# Binder replacements at a helical site on a DUF6448 family protein

A phenylalanine, flanked by aliphatic side chains and ringed by histidines and charged residues, marked this largely helical site on a DUF6448 family protein. The starting design was a 67-residue minibinder. All structures and changes in binding described here came from computation, not experiment.

Target sequence: MKQRISSIAFLSLLGLLILSQNTFAHCDGLDGPVVIAAKKALETENVNLVLIWVQEENIEHITHVFNHTLSVRKLNADAQKLADRFFFETLVRIHRAGEGASYNGLKPAGRDLGPAIPAADKALETGSAKELLKLLNDEVTHGLQSRFKKAMELKNYDVNNVAAGQEFVKAYVEYFHFAEGIYEATQKIGHGHPADDNLDNEHHENHQN

Starting binder: MRFRRRYARILERLRRRYGRLSSADRKIIELALEYLRDLDRSRERGEPDGFGDRDLARFLRSIAKRA

That phenylalanine, target F86, initially met L31, E34 and Y35 on the binder's second helix, while F59 on the third helix lay against target D78 and L82. Each mutant was made from, and compared with, the best design so far, called the incumbent.

## The second helix and target F86

E34H with Y35N produced a large predicted loss. Binder E34 had hydrogen-bonded to target H64 and H68, and Y35 had covered target L82, F86 and E89. The mutant could not be placed reliably, and neither replacement could be blamed alone.

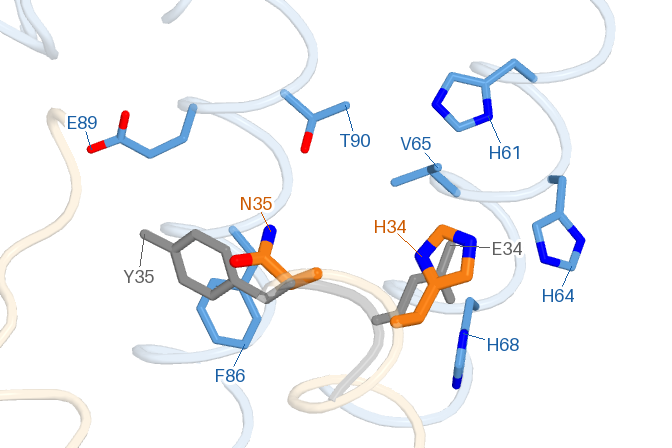
Y35N and E34H near target H64, H68, F86 and E89, with old side chains in gray, new ones in orange and target residues in blue. Each close-up shows one of several predicted models, with close polar atoms joined by dashes; the text counts only contacts that most of the models share.

K27R with Y35F came out ahead in the prediction and became the incumbent. Binder R27 kept lysine's contact with target L75, added V72 and hydrogen-bonded to S71. F35 gave up tyrosine's hydrogen bond to target E89 but still rested on E89 and F86. The pose shifted, bringing binder A32 onto target F86. Arginine's longer reach may have helped, though its effect was not isolated.

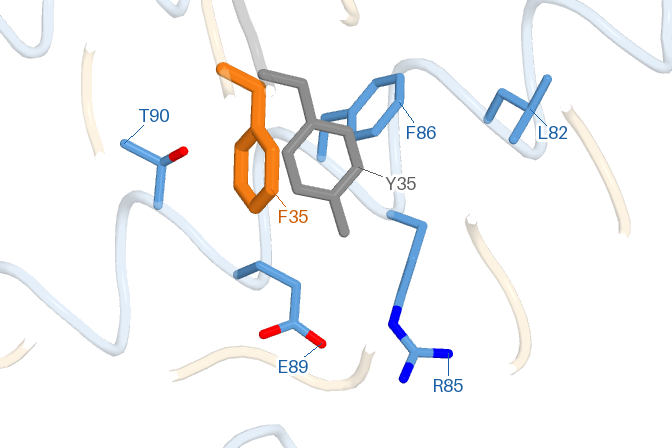
Y35F beside target L82, R85, F86 and E89.

The mutant combining L31I, D49A, F59P and I63L ranked far lower, with no dependable pose. Binder L31 had nestled among target H68, V72, A83 and F86, and F59 against K81 and L82, whereas D49 and I63 only grazed the target. Altered branching at 31 or a helix-breaking proline at 59 could have been responsible.

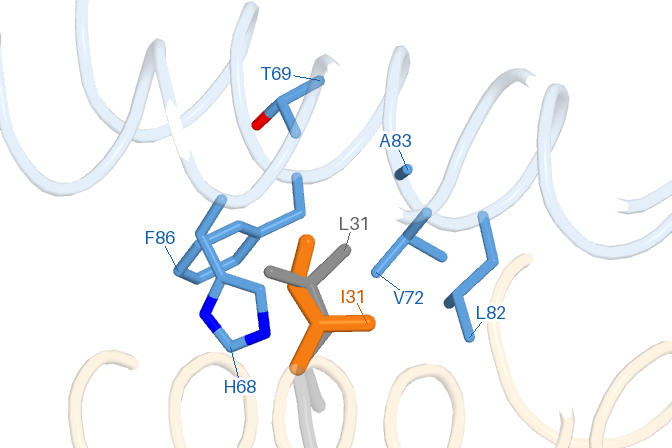
L31I among target H68, V72, A83 and F86.

## The third helix and target R85

F51P, D55L, L56A and S62K together gave a predicted gain, and all four were carried forward. Binder P51 settled against target N104 and G105, which phenylalanine had only brushed. L55 traded aspartate's salt bridge with target R85 for packing on R85 and F86. A56 kept the contact with target F86, and position 62 still had no steady partner. Added nonpolar contact may have outweighed the lost salt bridges, which included that of binder D38 with target R93.

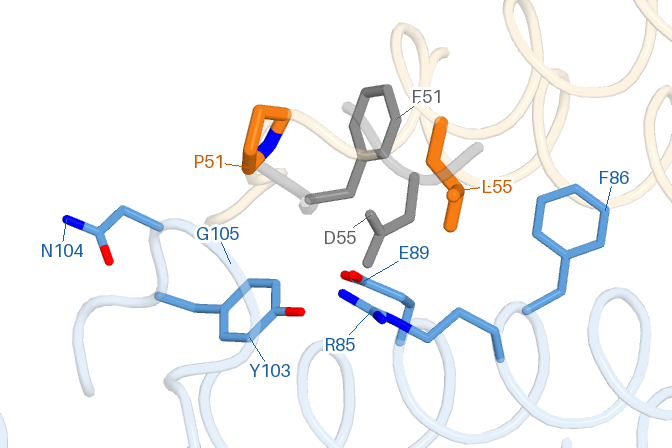
F51P and D55L near target R85, F86, N104 and G105.

## Target H68 and the adjoining pocket

E34G alone scored far below the incumbent. Glycine removed the hydrogen bonds to target H64 and H68 and made no lasting contact, while binder P48 lost target A97 and Y103. A bare, flexible position probably weakened both the interface and the helix.

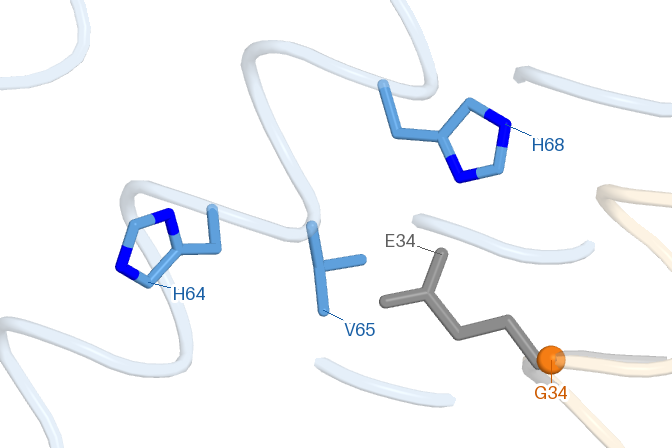
E34G opposite target H64, V65 and H68.

A large predicted loss followed L31Q, E34L, F35H and G50L, for which no trustworthy pose emerged. The mutant made binder positions 31 and 35, both against target F86, more polar, removed the hydrogen-bonding group at 34, and added bulk to a loop near target Y103. Their separate effects were unresolved.

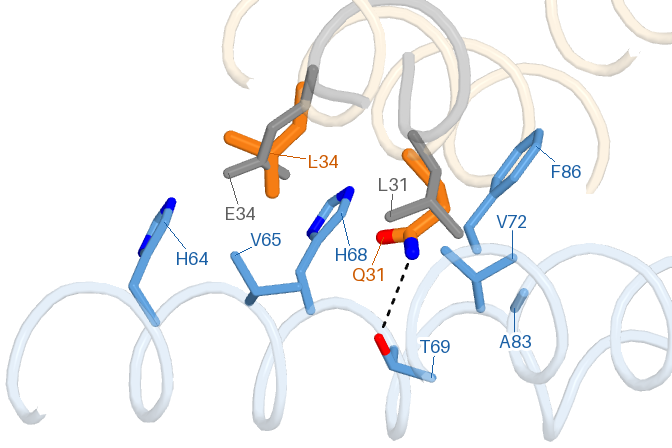
L31Q and E34L near target H64, H68, V72 and F86.

On its own, L31E fell far behind in the prediction and left the binding mode uncertain. Leucine had filled the mostly nonpolar pocket formed by target H68, V72, A83 and F86. Burying a carboxylate there would likely cost hydration with little in return.

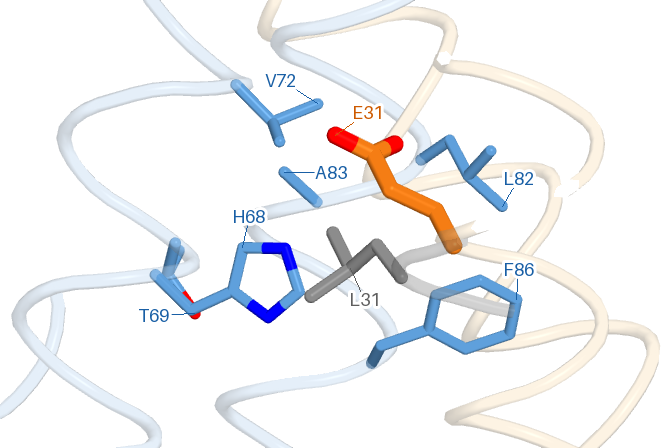
L31E, laid onto the earlier design's pose, among target H68, V72, A83 and F86.

## The surface around target L82

F59V ranked higher and became the incumbent. Phenylalanine had touched only target L82, while valine reached both D78 and L82. In the shifted pose, binder I28 gained target L75, L31 gained L82 and E34 gained F86, although binder A32, D38 and L39 lost contacts. The smaller side chain may have let the helices seat better.

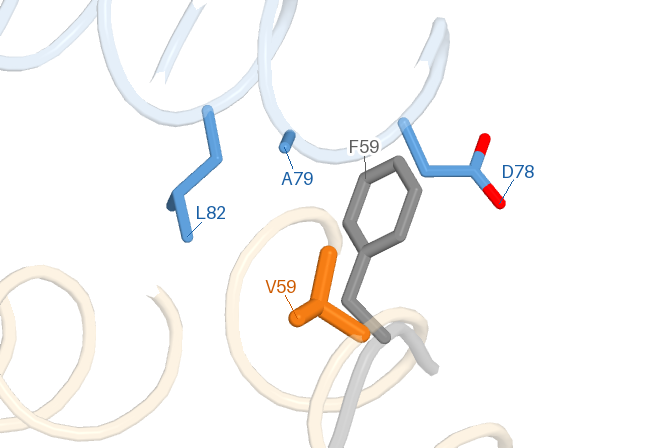
F59V by target D78, A79 and L82, with the old binder laid onto the new pose.

Pairing L55A with K62Y brought a large predicted loss. By then, binder L55 lay across target K81, L82 and R85, and K62 formed a salt bridge with target D78. Neither new residue held a steady contact, and the pose moved, undoing the second-helix contacts gained with F59V. One or both original side chains probably supported that seating.

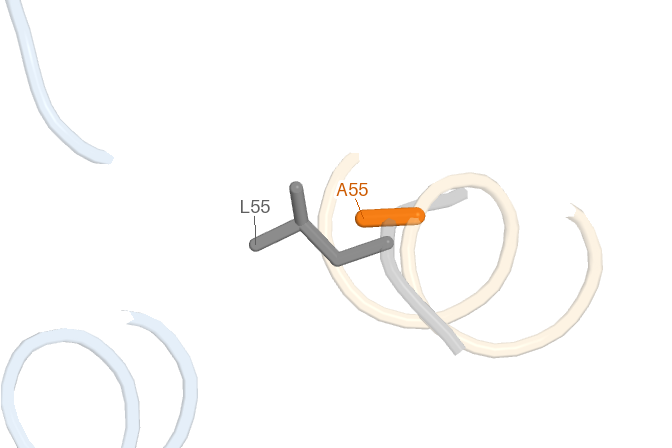
L55A, with the old binder laid onto the new pose and no target residue close enough to be drawn.

F35M scored below the incumbent. Methionine retained target L82, R85 and F86 but lost E89, and the salt bridge from binder R58 to target D78 disappeared. A flat, rigid ring apparently covered this patch better than a flexible chain.

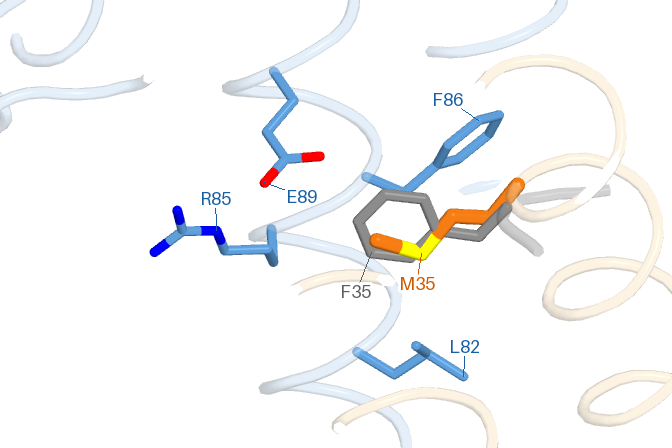
F35M against target L82, R85, F86 and E89.

## The polar rim at target H68, R93 and D78

E34P with R45Y came out far behind in the prediction. Binder P34 still touched target F86 but lost the hydrogen bond to H68. Y45 packed on target R93, replacing a close approach of like charges. The pose shifted, separating binder L31 from target L82, F35 from E89 and E47 from R93. Proline may have distorted the second helix.

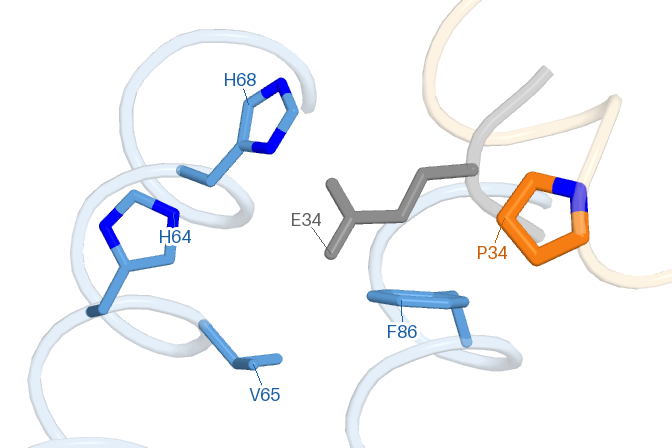
E34P near target H64, H68 and F86.

Predicted binding was about unchanged with E34R and R45M, so the incumbent stayed. Binder R34 kept target F86 without bonding to H68, and M45 had no steady partner. The salt bridge to target R93 passed from binder E47 to D38. The H68 bond thus seemed dispensable, although removing the repulsion at 45 could have masked a cost.

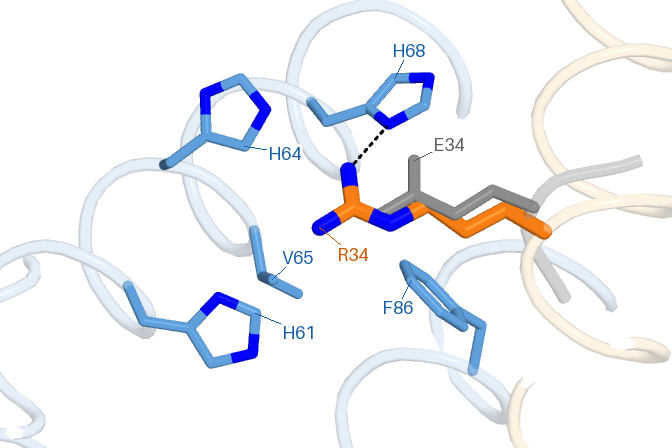
E34R near target H61, H64, H68 and F86.

K62R ranked about level with the incumbent and was not kept. Arginine preserved the salt bridge with target D78 and added packing against it, suggesting that either positive side chain served.

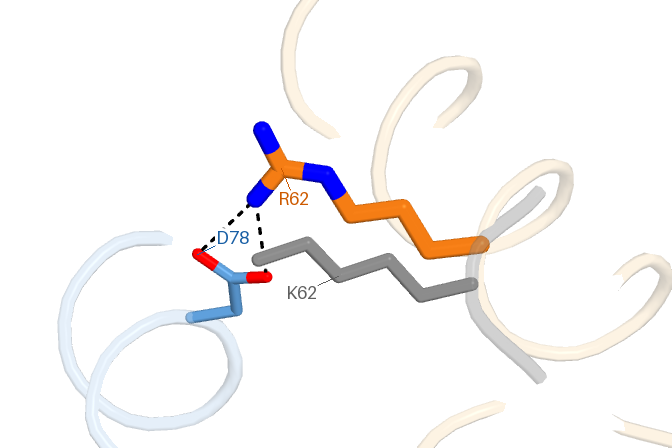
K62R beside target D78.

## The hydrophobic core and its edges

The mutant carrying L31T and F35G ranked far lower. Binder T31 hydrogen-bonded to target H68 and kept V72, but lost L82, A83 and F86. G35 scarcely reached target F86, where phenylalanine had spanned L82 to E89. The new hydrogen bond apparently could not repay so much lost packing.

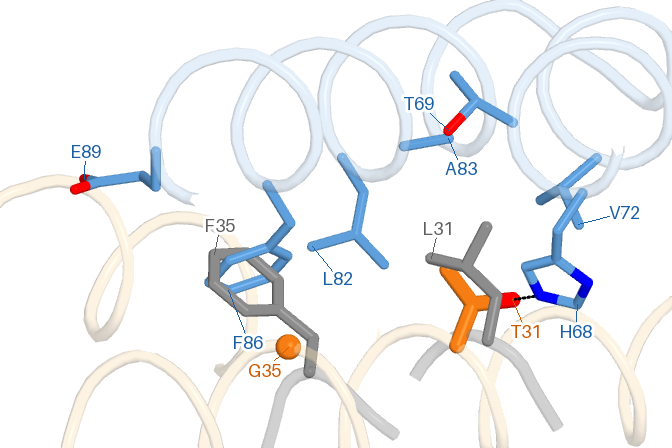
L31T and F35G facing target H68, V72, L82, F86 and E89.

E30P, E34I, L55H and A56H led to a large predicted loss and no credible pose. Binder E30 and A56 had been marginal contacts, whereas E34 had engaged target H68 and F86, and L55 target K81, L82 and R85. A helical proline or crowding by the histidines was a plausible cause.

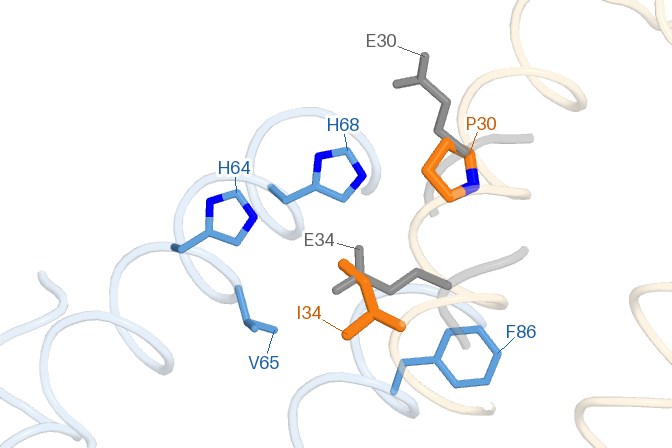
E34I and E30P near target H64, V65, H68 and F86.

I28T, E34H, R45V and R58P scored about even with the incumbent, which was retained. Binder T28 moved from target L75 and A79 to V72, and H34 kept F86 but lost the H68 bond. V45 and P58 made no steady contacts, ending both the repulsion with target R93 and one salt bridge to D78. The contacts did not explain why so much change was tolerated.

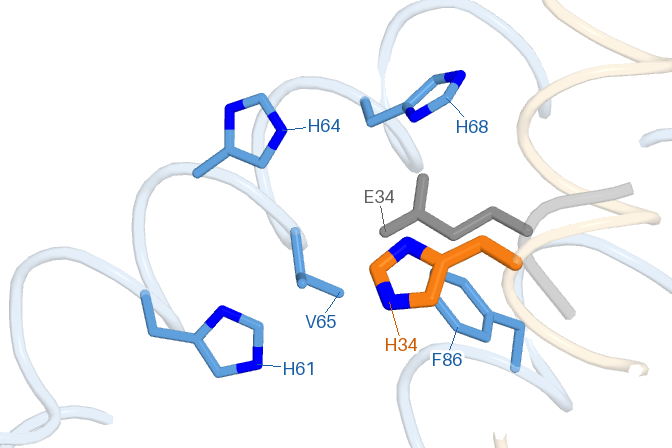
E34H near target H61, H64, H68 and F86.

## The resulting interface

The best design overall was the F59V mutant, which also carried K27R, Y35F, F51P, D55L, L56A and S62K. It ranked far above the start, with a confidently predicted interface.

Final binder: MRFRRRYARILERLRRRYGRLSSADRRIIELALEFLRDLDRSRERGEPDGPGDRLAARVLRKIAKRA

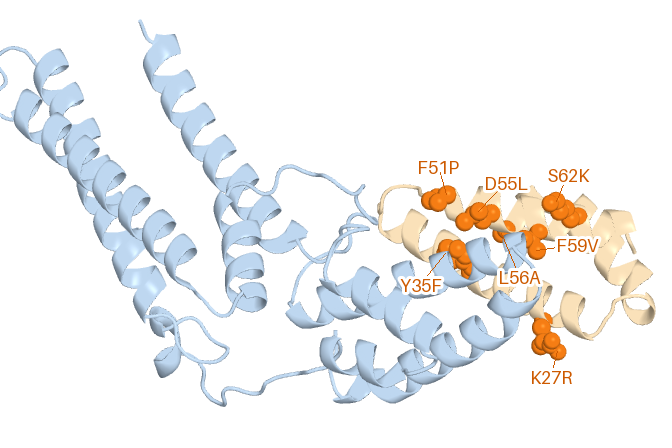
The final complex, with the target in pale blue, the binder in pale orange and side chains differing from the start as orange spheres.

The predictions favored nonpolar coverage of target V72, L82, A83 and F86, with leucine at binder position 31 and phenylalanine at 35. On the third helix, they favored valine over phenylalanine at 59. They also supported leucine at 55 and lysine or arginine at 62, facing target D78, although the need for each was not tested alone.

The rim appeared more permissive. Position 34 accommodated glutamate or, alongside other replacements, arginine or histidine, each touching target F86. The predictions argued against a charge at 31, glycine at 34, shrinking the core side chains and, less directly, proline within the second helix.